User: How can a small protein grip a surface that mixes exposed methionine and leucine with histidine, amides and charges of both signs? The target is a DUF302 domain-containing protein from Pseudomonadota, and the starting design is a 79-residue minibinder.

Target: MTQDLIQVDYAEPSVSEDQCVVRSTLGFHATIDRLKREIETLDMGVIHEINPQMLLERGGYSILGARQILFFHPRYAARLLALDPAAFPEIPLKAVVMEGRDGAITVRCRRVESLFKPYPALQELAAELSEKVGKLFATVS

Starting binder: MKRKIYFYIDPYDSEELGERRYRITKADYPADDDDFSGEQETFDLDEEQMAELLAKYGEEIKDELEQNKNVLLEVEIED

Co-folded model of the target and the binder:
């Protein structure tokens, strides 16, 4: 059975210094596959993949391709807790793969420096994780 | 109690594998349409595995998949 879906009309994306954004040279699913593989290469793990297209369609809305990939590693979580457990809500890290109306595939996440800014004890960890995220994003751009 | 199992079926041509694949997001949700609580699971099927899924849930979505359309398949179950 086919239902009429409300097509979501995307606003122009804002630009924020608190985000990392790259345009992927790969297709939508290839970008997701590359990111998941390279997360392991960077000695981290994919914790979960969320499909907002599915949830929105169940709610009566249609959007373009979108996936959210949650990733981290227990050793970084343990280190974060030992340094400042108040920062626990900031993890796992999340990369979002999106298809735009022009067919461009983008990958977005919060900059780790921005996430950890309130936590002075975590600044060395923030730099380490930020370098890993930079390498991750370079693999698809 | 009634629950709904959802399969979001995303047909694509895998350049890496050189074949048609079906990316599946599966979720088990309460039957209440206003309740979006639930965990998602993602996996791929090849053509043979997809044919097995279709055999269980009928031919009504086959035409949409052949048109490369994404399909949300809803199955209602009772505990």

Model: It has to cover the greasy patches while finding partners for the polar groups it takes out of water. Here the binder's strands and loops lie against a target face built mostly of helices and strands. All the structures and binding effects below come from a prediction model, not from laboratory tests. Each trial mutates the best binder so far, called the template.

User: In the first trial, is binding gained or reduced with F36H, Q40R and L72T?

Model: Reduced, by prediction. The template's Phe36 and Leu72 both rest on target Arg58, while its Gln40 hydrogen-bonds to the backbone of target Asn51. The variant has no reliable placement. More polar residues at 36 and 72 may cover the target less well, but the three effects cannot be separated.

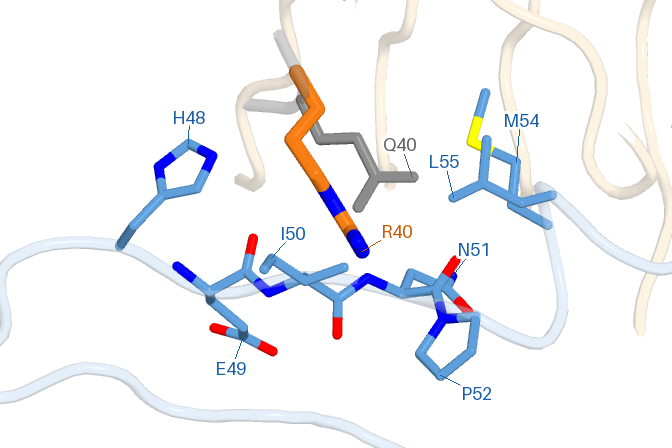
Q40R near target Ile50 and Asn51, with the variant laid onto the template's pose, the old side chain gray, the new one orange and target residues blue. Here and below, any dashes link polar atoms that lie close in one sampled model; some don't hold up in repeat predictions, and the text doesn't count them.

User: Would a variant with Y12S, D33E and N70L bind better or worse than the template?

Model: Worse, the model predicts, and its docking is uncertain. Binder Tyr12 lies against target His29, a contact serine is probably too small to keep. Binder Asp33 and Asn70 only graze the target.

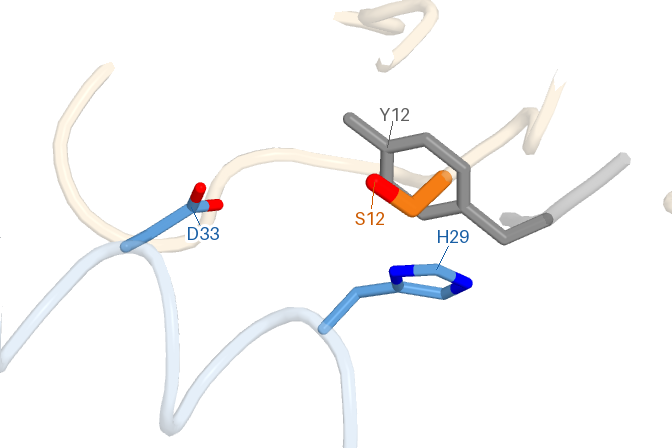
Y12S beside target His29 and Asp33.

User: How do Y8K, F36L and E64M affect recognition of the target?

Model: Predicted recognition suffers, leaving no clear pose. Binder Tyr8 covers target Gln53 and Met54, and binder Phe36 covers target Arg58 and Gly59. Losing both flat rings plausibly matters more than changing helical Glu64, which hardly reaches the target.

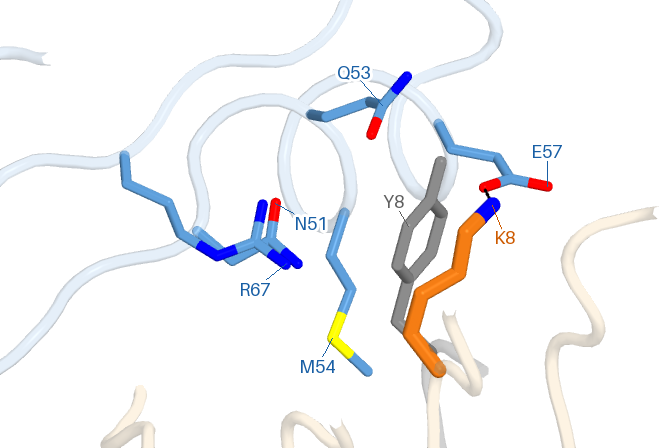
Y8K with target Gln53, Met54 and Glu57.

User: Does pairing Y6F with A27Q help or hurt?

Model: It helps in the prediction, and this becomes the template. Binder Phe6 sits on target Met54 and Arg58 just as tyrosine did, so the hydroxyl looks dispensable. On the second strand, Ala27 only brushed target Met54, whereas the longer Gln27 hydrogen-bonds to target Arg58. That bond is a likely contributor, though neither mutation is tested alone.

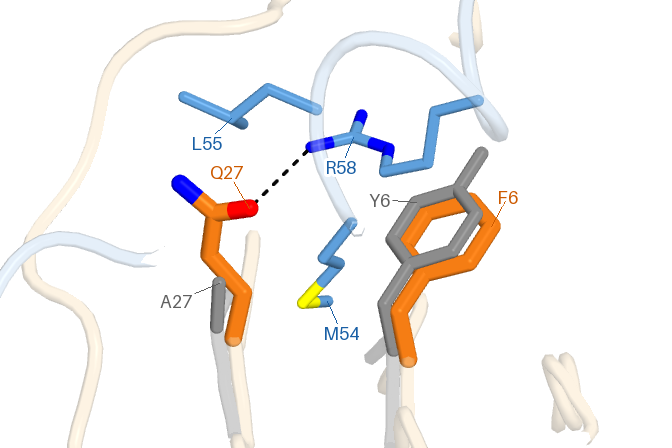
Y6F and A27Q with target Met54, Leu55 and Arg58.

User: Does the binder hold more tightly with D33N, D35M and L72T?

Model: No, modelled binding is weaker. Binder Leu72 nestles against target Met54, Glu57 and Arg58, but the shorter threonine makes only glancing contact. Met35 loses the backbone hydrogen bond that Asp35 makes to target Arg58, and Asn33 has no lasting contact. Binder Gln27 also lets go of that arginine, suggesting that the whole cluster around it loosens.

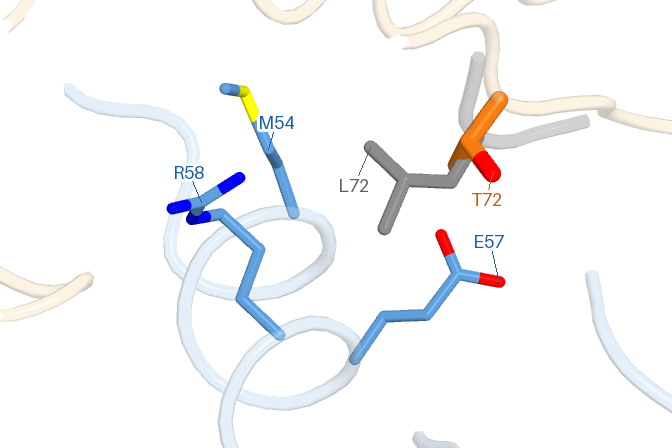
L72T facing target Met54, Glu57 and Arg58.

User: Do F36E, E60Y and L72Y strengthen or weaken binding?

Model: They weaken it greatly in the model, with no dependable pose. Glutamate might seem a good partner for target Arg58, but it gives up the broad surface of binder Phe36. Tyrosine may also be too bulky where Leu72 fits. Binder Glu60 is peripheral.

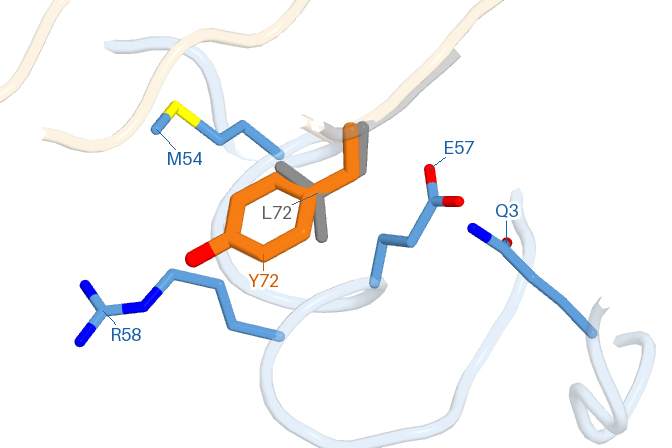
L72Y near target Met54, Glu57 and Arg58.

User: Would Y12F, E16Q, Q40R and E60W make a better or worse binder?

Model: Far worse, as computed, and no placement is convincing. Phe12 keeps the ring that meets target His29, and binder Glu16 and Glu60 barely reach the target in this template. That casts some suspicion on replacing Gln40, the partner of target Asn51, without proving it responsible.

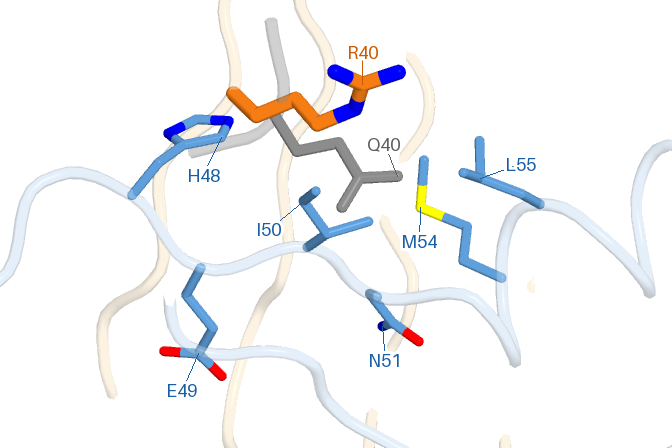
Q40R beside target His48, Ile50 and Asn51.

User: What happens to recognition with F6I, Y29L, E60H and N70L?

Model: It is predicted to suffer badly, and the pose becomes unreliable. Binder Phe6 and Tyr29 both lean on target Arg58, with Tyr29 also hydrogen-bonding to it. Their branched aliphatic replacements offer neither a ring nor a polar group. Positions 60 and 70 lie at the interface's fringe.

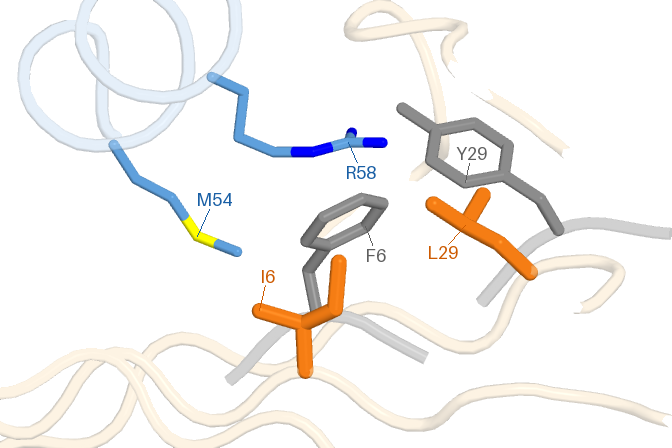
F6I and Y29L with target Met54 and Arg58.

User: Is the combination of E16A, F36N and Q40W helpful or harmful?

Model: Harmful, the prediction says. Binder Trp40 finds new packing on target His48 and Leu55, but gives up Gln40's bond to the target Asn51 backbone. Asn36 leaves Phe36's patch on target Arg58 and Gly59, and Ala16 loses a faint touch on target Arg37. The new packing apparently cannot repay these losses.

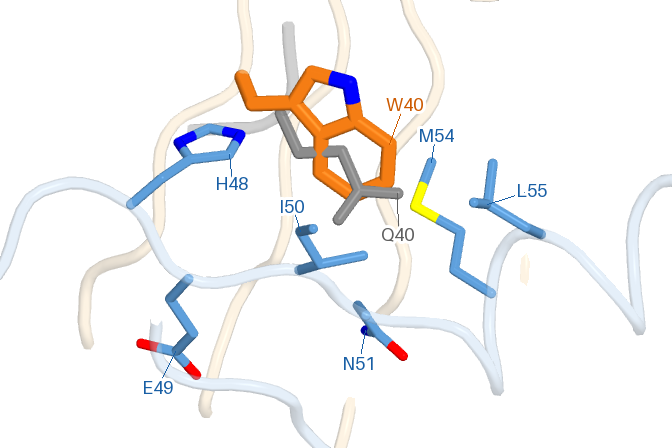
Q40W among target His48, Asn51 and Leu55.

User: Is binding tighter with F6M, Y12Q, R23N and F36K?

Model: No, it is expected to be much weaker, with no trustworthy pose. Binder Tyr12 and Arg23 both contact target His29, and Arg23 forms a salt bridge with target Asp33 that neutral asparagine cannot replace. At the other end, two binder rings are taken off target Arg58, and Lys36 may be repelled by it.

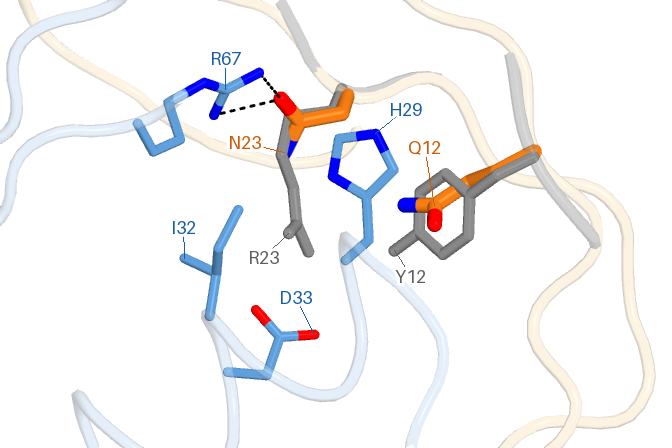
R23N and Y12Q near target His29 and Asp33.

User: Is binding gained or lost with F6Y and R23T?

Model: Some is lost, by prediction. Binder Tyr6 keeps the same partners as phenylalanine. Thr23 only skims target His29 and Arg67, losing arginine's hydrogen bond to His29 and salt bridge to target Asp33. Elsewhere, binder Tyr8, Glu39 and Gln40 gain packing while Leu72 slips off target Met54. R23T is the likelier cause, although F6Y also undoes part of an earlier favorable pair.

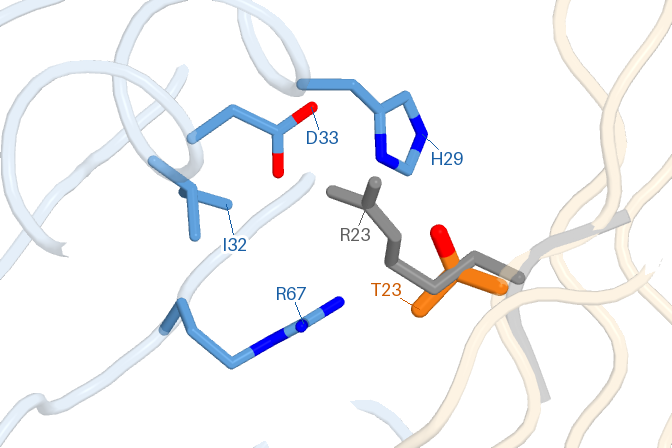
R23T with target His29, Asp33 and Arg67.

User: Would T25E with N70Q bind better or worse than the template?

Model: Far worse in the model, which cannot place it with confidence. Binder Thr25 hydrogen-bonds to target Asn51 and fits against target Met54. A longer, charged glutamate probably suits that close, partly greasy spot poorly. Binder Asn70 merely brushes target Gln53.

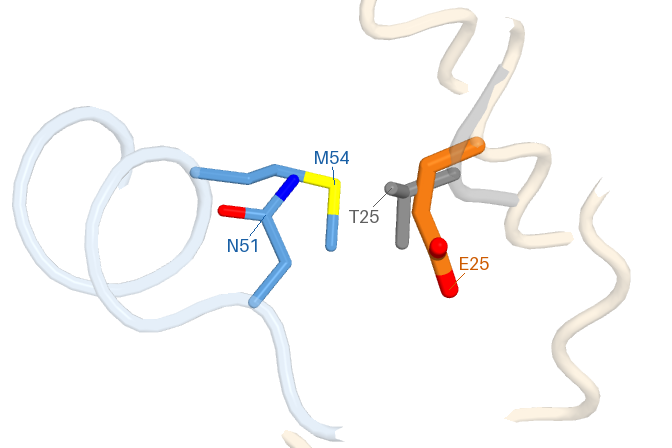
T25E against target Asn51 and Met54.

User: How does recognition respond to F6Y, Q40I and E60D?

Model: Computed recognition declines, and docking is ambiguous. Tyr6 sits on target Met54 and Arg58 in other designs, and binder Glu60 is marginal. Q40I is therefore the main suspect, since isoleucine has no amide to offer the target Asn51 backbone.

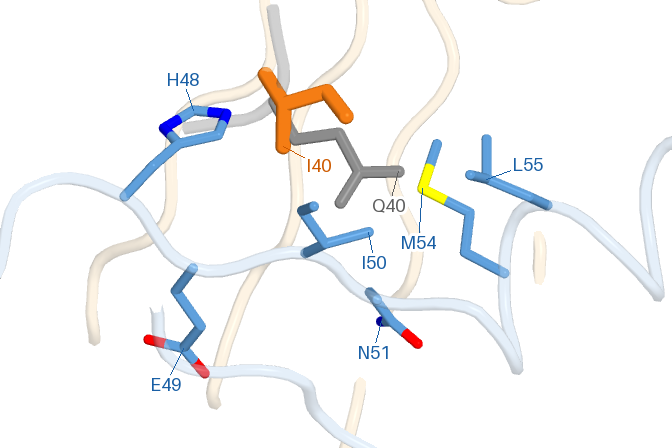
Q40I near target Ile50 and Asn51.

User: Do I5A, D10E, D13Y and E66D help or hurt?

Model: They are predicted to help, and all four enter the template. On the first strand, binder Glu10 keeps aspartate's hydrogen bond and packing with target His29 and its salt bridge to target Arg67. One methylene longer, it also bonds to target Asn51. That reach is a plausible explanation, though the other three, which make no steady target contact, could act through the fold.

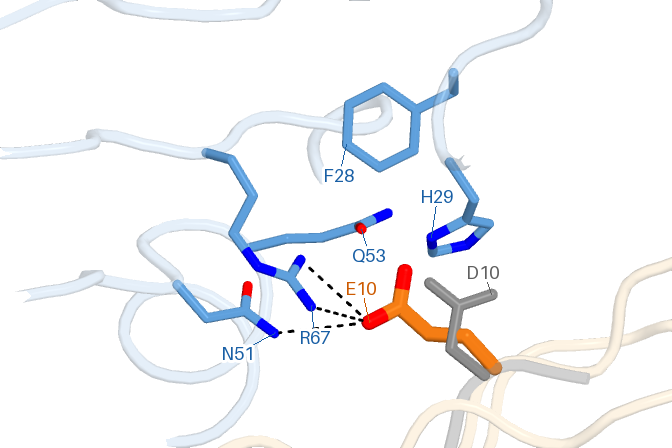
D10E with target His29, Asn51 and Arg67.

User: Does a variant with E10D, D35Y, Q40S and L72Y bind more tightly?

Model: No, predicted binding is far weaker, without a credible pose. Shortening binder Glu10 and Gln40 may withdraw both from target Asn51. Meanwhile, tyrosines at 35 and 72 could crowd target Arg58, which the template meets with a backbone bond and a leucine. Asp10 works in earlier templates, so it is unlikely to explain this alone.

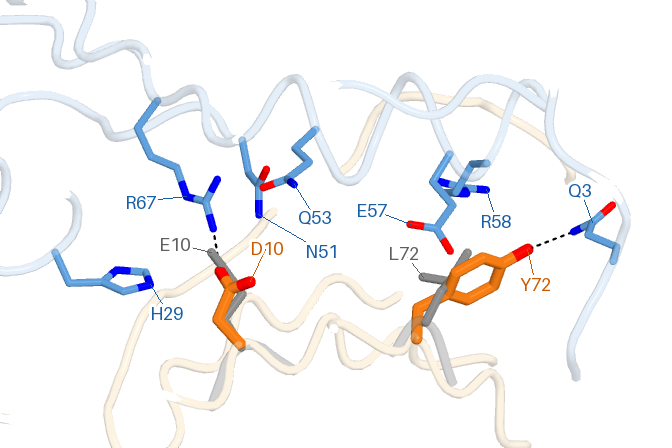
E10D and L72Y with target His29, Asn51, Glu57 and Arg58.

User: Is binding gained or reduced with Y29Q, D35G and K56R?

Model: Gained, according to the model, and this is the new template. Binder Tyr29 has by now lost steady contact, while Gln29 hydrogen-bonds to target Arg58. Gly35 preserves Asp35's backbone bond to that arginine, so the bond needs no side chain. Helical position 56 stays clear of the target. The new amide bond may account for the gain.

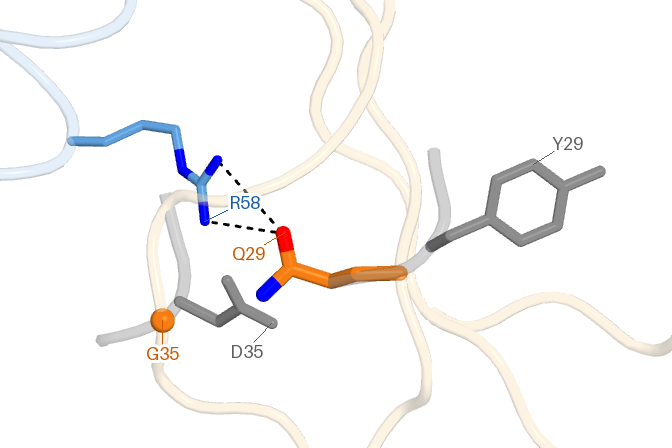
D35G and Y29Q around target Arg58.

User: Would E10R, Q40V and E60D leave the binder better or worse?

Model: Much worse, by prediction, with no settled pose. Binder Arg10 puts a positive charge where glutamate pairs with target Arg67, so repulsion is likely. Val40 also lacks the amide that bonds to target Asn51. Binder Glu60 has no regular partner on the target.

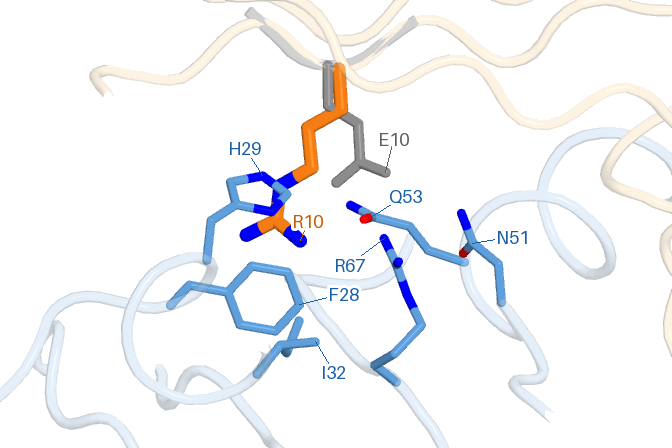
E10R near target His29, Asn51 and Arg67, with the variant laid onto the template's pose.

User: What do I24V, L53F and E59L do to recognition?

Model: Modelled recognition improves, and all three are kept. They lie in the binder's second strand, first helix and a loop, and none steadily touches the target before or after. The contacts do not explain this gain.

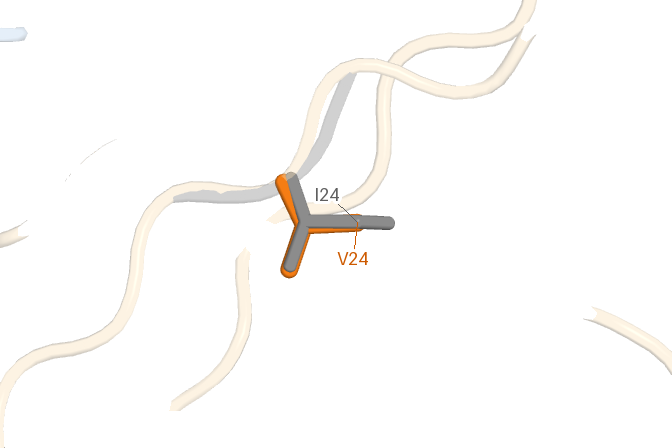
I24V, with no target residue close enough to be drawn.

User: Which design comes out best overall?

Model: That last variant, which has a confidently modelled interface and is predicted to bind far better than the start. It carries I5A, Y6F, D10E, D13Y, I24V, A27Q, Y29Q, D35G, L53F, K56R, E59L and E66D.

Final binder: MKRKAFFYIEPYYSEELGERRYRVTKQDQPADDDGFSGEQETFDLDEEQMAEFLARYGLEIKDELDQNKNVLLEVEIED

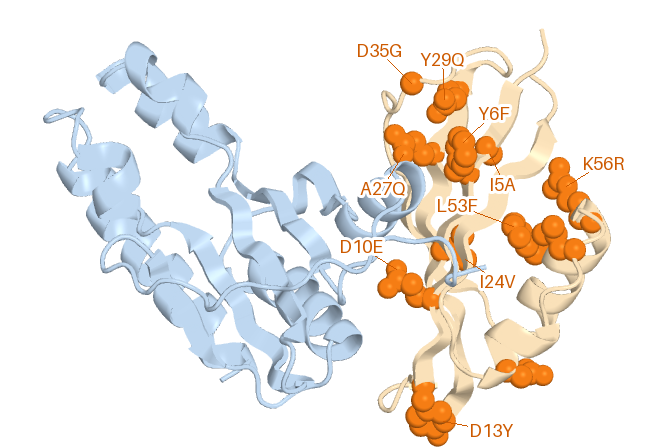
The final complex, with the target pale blue, the binder pale orange and side chains that differ from the start as orange spheres.

User: So what does this target want from a binder?

Model: The predictions favor surrounding target Arg58 with both packing and hydrogen bonds. Binder Phe6, Phe36 and Leu72 supply the packing, while Gln27, Gln29 and the Gly35 backbone supply the bonds. The neighboring helix surface, target Gln53, Met54 and Glu57, takes the ring of binder Tyr8, whose hydroxyl can bond to the two polar residues.

Around target His29, they favor a ring at binder position 12 and complementary charges: Glu10 for target Arg67, Arg23 for target Asp33 and, less consistently, Glu16 for target Arg37. Target Asn51 is served by the long acid at 10, a compact hydroxyl at 25 and an amide at 40.

They disfavor reversing the charge at 10, shortening Arg23, putting an acid at 25, removing the rings at 6, 8, 12 or 36, and swapping Leu72 for threonine or tyrosine. Every variant that replaces Gln40 also fares worse. Because the mutations all come in groups, these preferences are inferences, best supported where a position recurs and the contacts agree.